Interface changes in an antibody Fv against a Planococcaceae group-specific protein

The starting design was an antibody Fv that sat against a group-specific protein from Planococcaceae, touching it with all six binding loops of its heavy chain (HC) and light chain (LC). All structures and outcomes here were predicted computationally, and none was tested by experiment.

Target: MGQLLQLNEAQLEGMIREELRQRLNHLEHRHTFWDLPELERQTCMSRSFILDQFFYDDRFKKIRFKIGAKWYMPAKETEEFLLTWLRERQER

Starting design: VH: EVQLQQSGPELVQPGASVKISCKTSGYTFTSRFMHWVKQSHGKSLEWIGGIDPESGKASYKQSFKDKATLTVDKSSSTAYMELNSLTSEDSAVYYCATSPTLYWGQGTLVTVSA VL: DILLTQSPAILSVSPGERVSFSCRASQSVDSLLHWFQQRINGSPRLLIEYADDLLSGIPSRFSGSGSGTDFTLTINSVESEDIADYYCQQYYDEVKTFGSGTKLEIK

Co-folded model of the target and the binder:
Amino acid sequence: MGQLLQLNEAQLEGMIREELRQRLNHLEHRHTFWDLPELERQTCMSRSFILDQFFYDDRFKKIRFKIGAKWYMPAKETEEFLLTWLRERQER
Amino acid sequence: EVQLQQSGPELVQPGASVKISCKTSGYTFTSRFMHWVKQSHGKSLEWIGGIDPESGKASYKQSFKDKATLTVDKSSSTAYMELNSLTSEDSAVYYCATSPTLYWGQGTLVTVSA
Amino acid sequence: DILLTQSPAILSVSPGERVSFSCRASQSVDSLLHWFQQRINGSPRLLIEYADDLLSGIPSRFSGSGSGTDFTLTINSVESEDIADYYCQQYYDEVKTFGSGTKLEIK
């Protein structure tokens, strides 16, 4: 009897469940911070729209920060800012 | 077809003001940021500022903050730039352009006579 | 303000040659750099946005590359209609700036 034949159904099910749980956790993991490409992806806004419209809004300047030459922004605060900003733009 | 049609050439005296229009068509006026650019003869392009046509909020290069005023009229889909206290250094071709500078107006020649 | 230095000031090439335009930024602009063509008596025309994204309707002989501080516009096989001035523009800073331009001439 080879070692492959010693795996029982419960052991195999446990291995499969653990792998699925790890993949599901990975898929559910959101970035705590976004860079500019991630902001484009999360909002479905073009880079030009972002840079022209709200990127230099005084409130957003306080949210975003640089590491080296690249900009980053915290995801939660950015989402909250954008909801407010979009509502204001729609009311005009 | 997207079009940005600028007002015609201006010949003005030192100390005067001029207001250049940029009438747009072929797209939703408020969906795109509007930039203004100066090109002096034999020189490169120089960004003056830009305006969000939805909110009317403008930003300016520091050297133009006291020179240029950007406004929009949403009802006519037209952007405006006013240049004040003109000197010979203001003689140039002025362009409007949409974000991301994809479409440009034909340019407006401003000549400040001596 | 971010300074963009274009070199050389003039490029003279024969039809069908490959030509490259250089743009160097005084600080990193990530990939937020655009390339424009301006023919004599014409308005600027956007060719490439964000370093390497060729706009729809622009001939495939044009391409862009680079990031950070060093950027290149390339015309793979120059045609007579390509006679123009070429400018780079950074879109990294709130204040946009342009390079001084490179004039393309055909021998």

Numbering runs sequentially along each chain, and binder residues carry an HC or LC label. At the centre of the site, a target helix presented R47, S48, L51 and D52. Target D52 formed hydrogen bonds with HC S99 and LC Y91 and lay against HC F33, while LC L32, LC Y50 and HC P100 covered neighbouring parts of the helix. On one flank, the first two HC loops met target R89, and the second also reached R92. On the other, the first and third LC loops met target Y56, K61 and the stretch from A69 to W71.

The first mutant, LC L32E with LC E49T, made the modelled interaction much weaker. LC L32 had rested against target L36 and L51, whereas the framework residue LC E49 only grazed target S48. The mutant could not be placed reliably. Putting a carboxylate against two leucines was a plausible cause, although the changes were not tested separately.

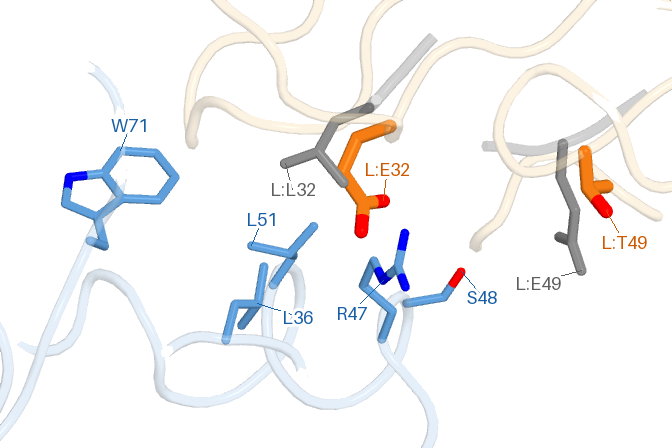
LC L32E and LC E49T overlaid on the earlier pose, with old side chains in gray, new ones in orange and target residues, including L36, S48 and L51, in blue. Throughout, dashed lines are the polar contacts of just the one model drawn; the text goes by what most predictions agree on, which may be fewer bonds.

LC L32K with LC Y50D also gave a much weaker modelled interaction than the baseline, which was still the starting design. LC Y50, in the second loop, had lain against target R47 and L51 and hydrogen-bonded to S48. No dependable pose emerged. With either charge at LC position 32 now part of a poor mutant, the patch around target L51 appeared to prefer nonpolar partners.

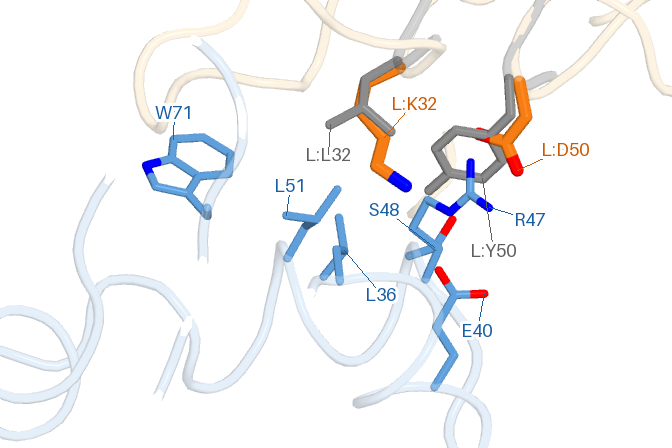
LC L32K and LC Y50D overlaid on the earlier pose beside target L36, R47, S48 and L51.

Pairing HC D52A with LC Y50Q weakened the modelled interaction sharply and left the pose uncertain. Alanine could not reproduce the salt bridge from HC D52, in the second loop, to target R89. Glutamine could still form hydrogen bonds but lacked the flat ring that had covered target R47 and L51. Either loss might have been responsible.

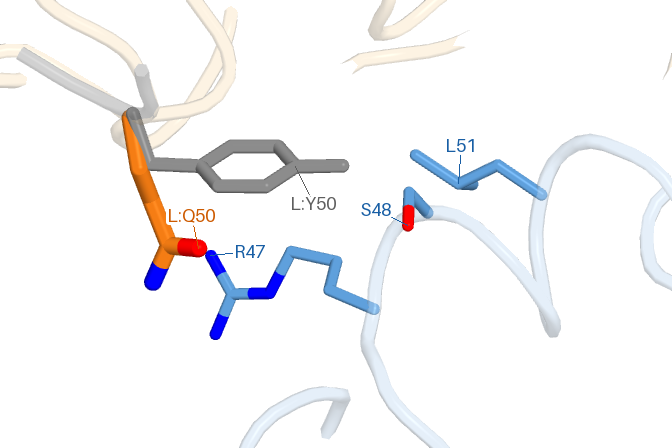
LC Y50Q beside target R47, S48 and L51.

With HC D52E and HC P100F, the modelled interaction again became much weaker. Glutamate kept the charge that had paired with target R89 but lengthened the side chain, and phenylalanine replaced a compact third-loop proline seated on target S48. Altered salt-bridge geometry or crowding at the helix could explain this, though no trustworthy pose was available to show either.

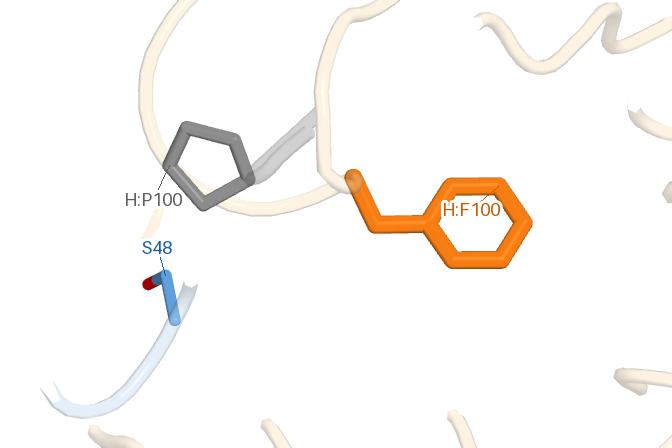
HC P100F beside target S48.

HC E54G with HC S55N weakened the modelled interaction. These second-loop neighbours had leaned on target R89 and R92, respectively, and the mutant had no well-defined placement. Glycine removed the side chain that met target R89 and may also have loosened the loop.

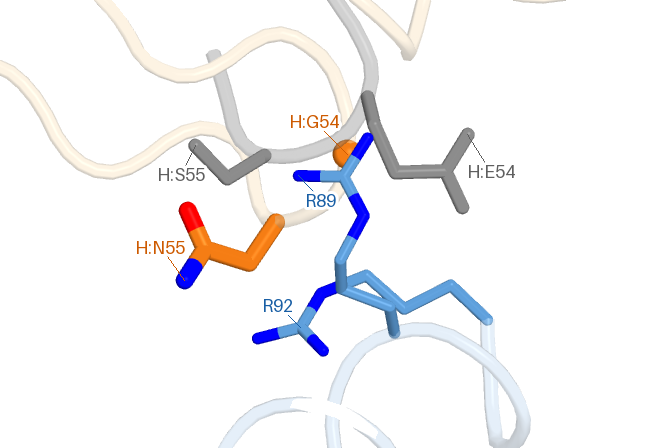
HC E54G and HC S55N beside target R89 and R92.

The next mutant combined HC S99G with LC D30E, and its modelled interaction was weaker too. Glycine removed the hydroxyl that had bonded to target D52, while glutamate lengthened the first-loop acid that had paired with target K70. The pose was unresolved, but depriving a central carboxylate of a hydrogen-bond partner was a plausible cost.

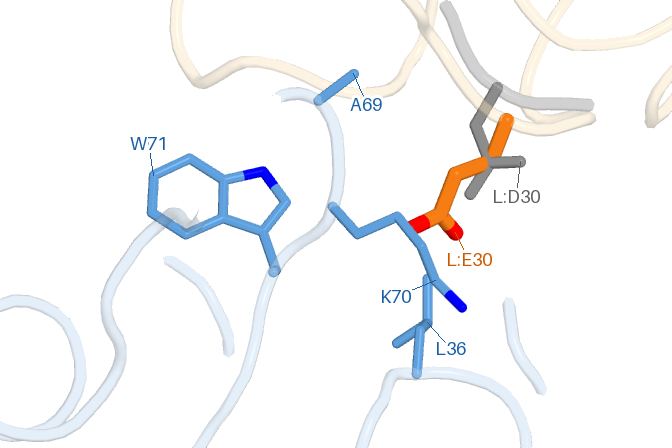
LC D30E beside target A69, K70 and W71.

HC F33Y with HC S55V made the modelled interaction stronger, and both changes entered the baseline. The first-loop tyrosine lay against target D52 as phenylalanine had, offering a more polar ring but no new hydrogen bond to the target. Valine only brushed target R89 and R92, where serine had rested on R92, and LC Y50 lost its bond to the backbone of target S48. These contacts did not explain the gain.

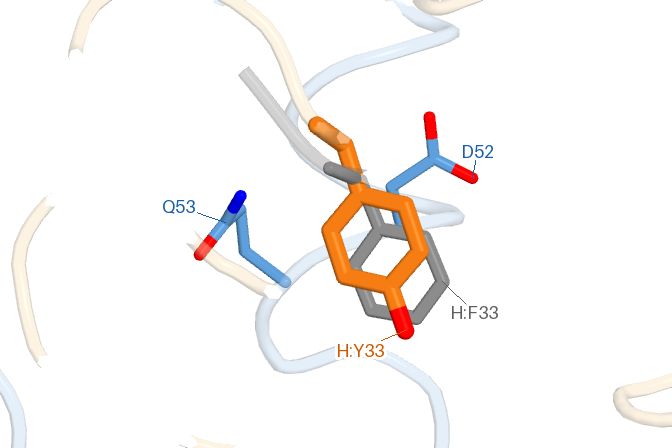
HC F33Y beside target D52 and Q53.

Adding HC E54W and LC D30L produced a much stronger modelled interaction. Where glutamate had touched only target R89, tryptophan lay against both R89 and R92 and hydrogen-bonded to the R89 backbone. Leucine gave up the salt bridge to target K70 and settled against A69 and W71, and LC Y92 gained a hydrogen bond to target K66. An indole suits the flat, charged ends of arginines, and leucine suits a nonpolar patch, so either flank could have supplied the gain. Both changes were carried forward.

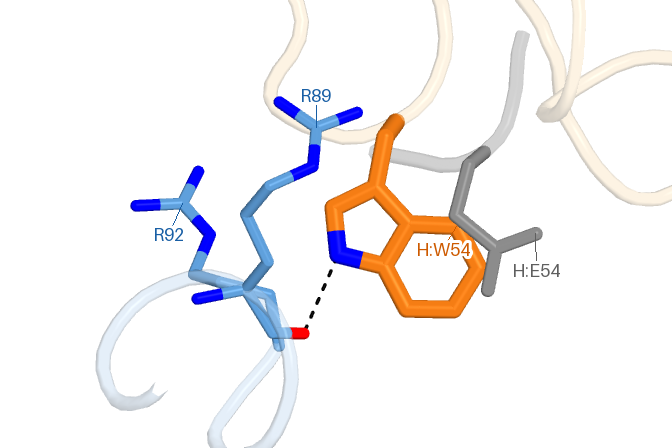
HC E54W beside target R89 and R92.

Against this new baseline, LC Y92F with LC E94I greatly weakened the modelled interaction. In the third loop, LC Y92 had contacted target K66, A69 and W71, with hydrogen bonds to K66 and the A69 backbone and another from its own backbone to target Y56. LC E94 had rested on target Y56 and paired with K61. The mutant lacked a reliable pose, suggesting that the hydroxyl, the glutamate or both helped to seat this loop.

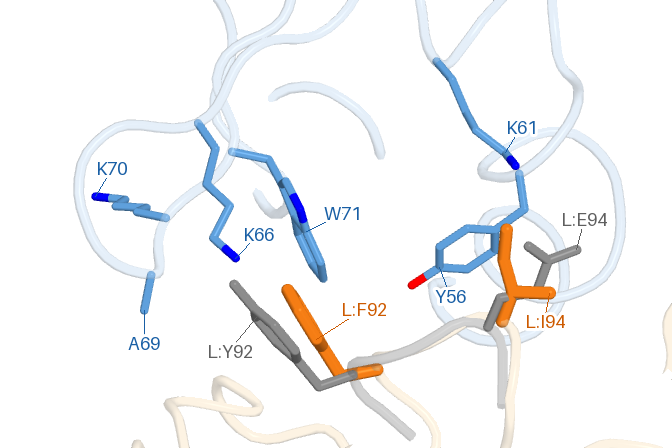
LC Y92F and LC E94I overlaid on the earlier pose beside target Y56, K61, K66, A69 and W71.

HC S99Y with LC E94W left the modelled interaction far weaker and the placement unclear. The small third-loop serine had fitted against target D52 and bonded to it, and tyrosine was probably too long to do the same. Tryptophan also put a bulky ring in place of the acid beside target Y56 and K61.

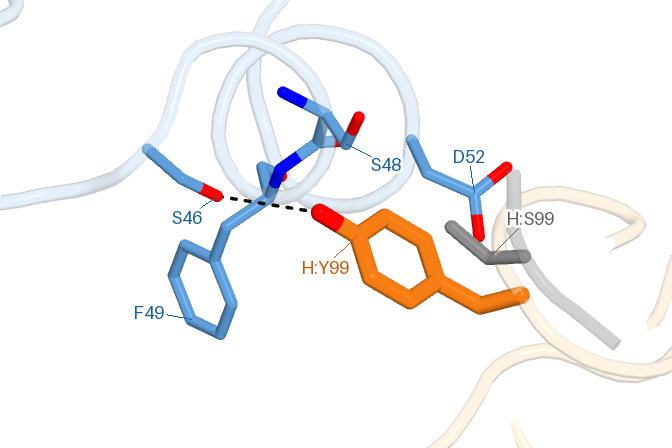
HC S99Y beside target S48, F49 and D52.

For HC P100V with LC Y91H, the modelled interaction was weaker. Valine retained proline's contact with target S48. Histidine, in the third LC loop, still touched target L51 but lost tyrosine's contact and hydrogen bond with target D52, and the bond from LC Y92 to target K66 also disappeared. The shorter ring probably failed to reach the aspartate, although a cost from replacing proline could not be excluded.

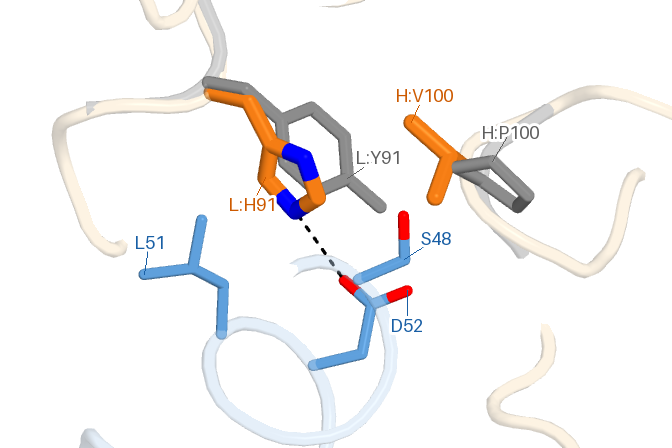
LC Y91H and HC P100V beside target S48, L51 and D52.

Combining HC H35F with LC Y92W caused a large drop in modelled strength. HC H35, in the first loop, had only skimmed target D52, and phenylalanine removed polarity near that charge. Tryptophan replaced the tyrosine fitted among target K66, A69 and W71 with a wider ring lacking the hydroxyl. Without a credible pose, both explanations remained tentative.

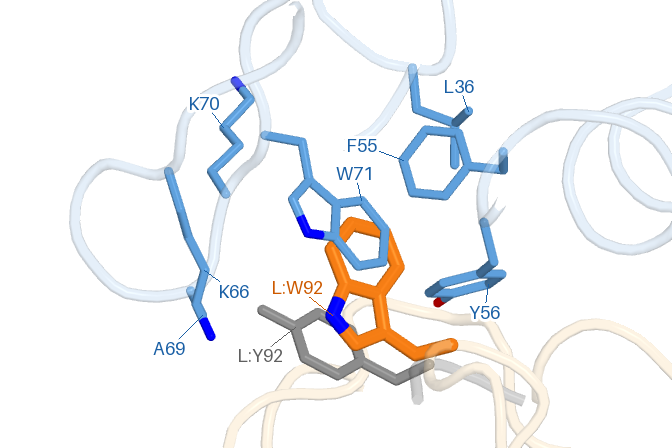
LC Y92W overlaid on the earlier pose beside target Y56, K66, A69 and W71.

HC T30E with LC E94V made the modelled interaction much weaker, with no settled placement. HC T30, in the first loop, made only glancing contact with target R89 in this baseline, so there was little direct contact to lose. The result added to the suspicion that nonpolar replacements for LC E94 were poorly tolerated beside target Y56 and K61, though the new HC glutamate could also have interfered.

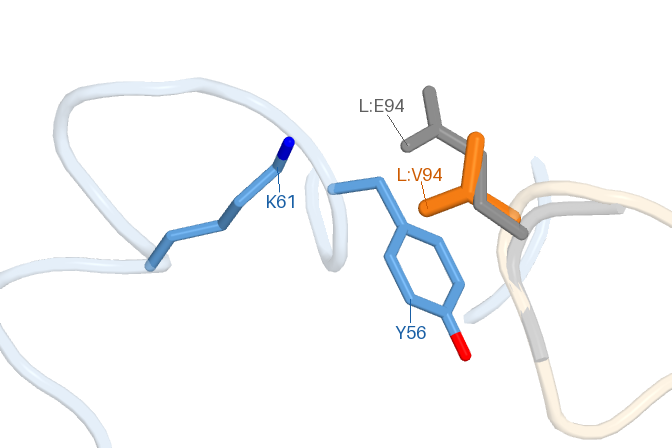
LC E94V overlaid on the earlier pose beside target Y56 and K61.

When LC Y50F was paired with LC E94I, the modelled interaction was again far weaker and the pose indeterminate. In this baseline, LC Y50 lay on target R47 and bonded to both the side chain and backbone of S48. Phenylalanine kept the ring without the hydroxyl. Because LC E94I had already appeared in a poor mutant, the result did not establish that this hydroxyl was needed.

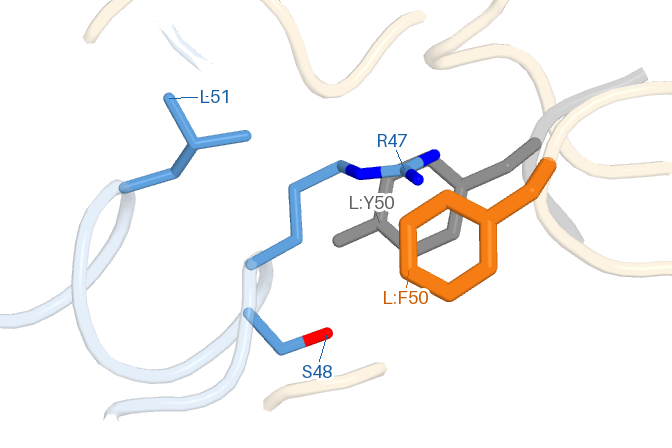
LC Y50F overlaid on the earlier pose beside target R47, S48 and L51.

HC D52G with LC Y92K severely weakened the modelled interaction. Glycine removed the acid paired with target R89, while lysine exchanged the ring against target A69 and W71 for a positive charge near K66 and K70. The mutant could not be positioned with confidence, but lost contacts and charge repulsion were both plausible causes.

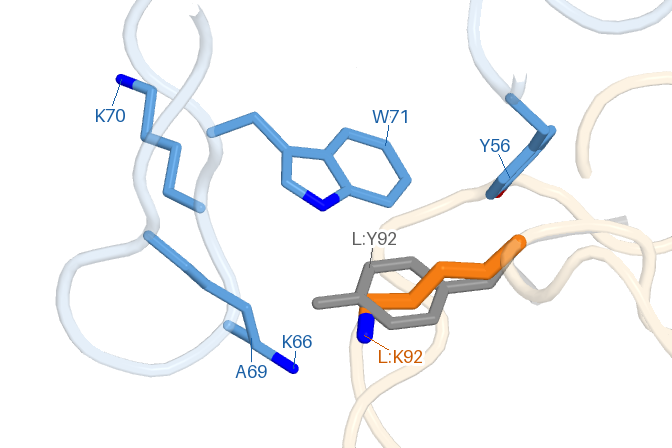
LC Y92K overlaid on the earlier pose beside target K66, A69, K70 and W71.

HC W54N with HC V55S left the modelled interaction essentially unchanged, and the baseline was retained. Asparagine still touched target R89 but lost the bond to its backbone and the contact with R92. Serine made no stable contact, whereas valine in this baseline had rested on target R92 and bonded to it through its own backbone. HC T30 gained a backbone hydrogen bond to target R89, perhaps compensating. This tolerance suggested that tryptophan was dispensable, and that LC D30L may have supplied much of the earlier gain.

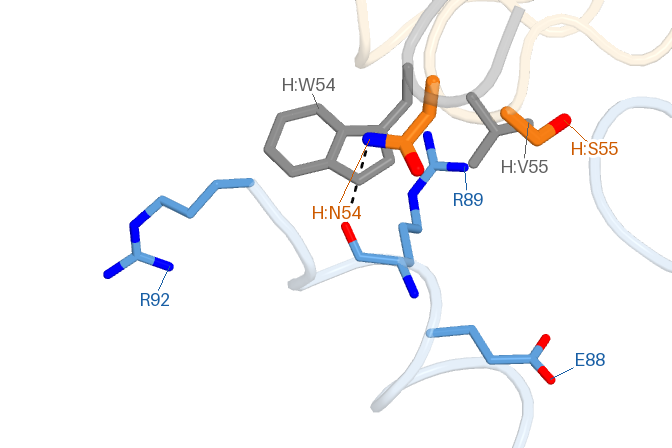
HC W54N and HC V55S beside target E88, R89 and R92.

LC Y50W with LC K96R strengthened the modelled interaction, and both changes were kept. Tryptophan gave up the hydrogen bonds to target S48 but spread across R47, S48 and L51. In the third loop, lysine had scarcely reached target Y56, whereas arginine formed a salt bridge with target D52 and a hydrogen bond to the L51 backbone. Broader coverage of the helix, the new charge pair or both could account for the gain. LC E94 lost its salt bridge to target K61, so that bridge was apparently not essential.

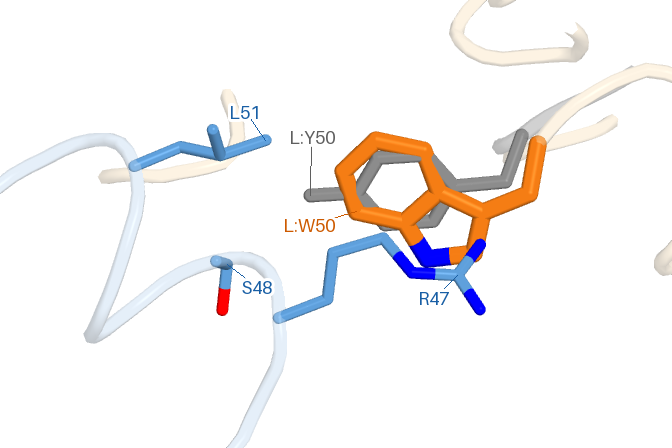
LC Y50W beside target R47, S48 and L51.

This mutant was the best design overall, with a confidently predicted interface and a much stronger modelled interaction than the start. It carried HC F33Y, HC E54W, HC S55V, LC D30L, LC Y50W and LC K96R.

Final design: VH: EVQLQQSGPELVQPGASVKISCKTSGYTFTSRYMHWVKQSHGKSLEWIGGIDPWVGKASYKQSFKDKATLTVDKSSSTAYMELNSLTSEDSAVYYCATSPTLYWGQGTLVTVSA VL: DILLTQSPAILSVSPGERVSFSCRASQSVLSLLHWFQQRINGSPRLLIEWADDLLSGIPSRFSGSGSGTDFTLTINSVESEDIADYYCQQYYDEVRTFGSGTKLEIK

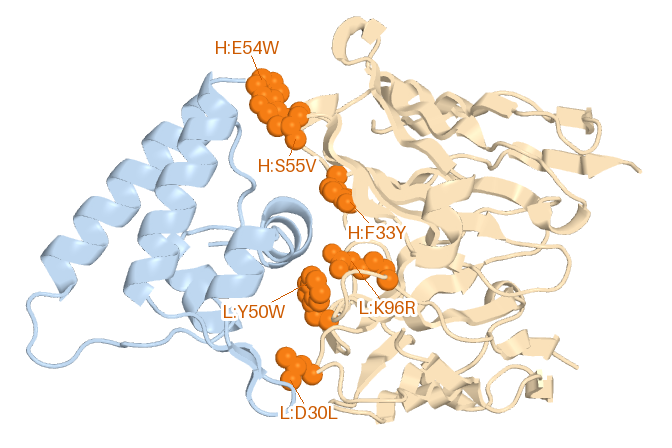
The final complex, with the target in pale blue, the binder in pale orange and side chains that differ from the start as orange spheres.

Because every mutant held two changes, the preferences of single positions remained inferences. At the centre, the predictions favored surrounding target D52 with a small hydrogen-bond donor at HC S99, tyrosines at HC Y33 and LC Y91, and a positive partner at LC R96. They favored a broad aromatic at LC W50 across target R47, S48 and L51, with compact HC P100 alongside. Target L36, A69 and W71 were best served by nonpolar LC L30 and LC L32 together with LC Y92, while glutamate was preferred at LC position 94 beside target Y56. Near target R89, the predictions favored keeping the HC D52 salt bridge but allowed more latitude at HC positions 54 and 55. They argued against charges at LC position 32, nonaromatic residues at LC position 50, replacing LC Y92, nonpolar substitutes for LC E94, large rings at HC positions 99 and 100, and glycine in place of contacting side chains.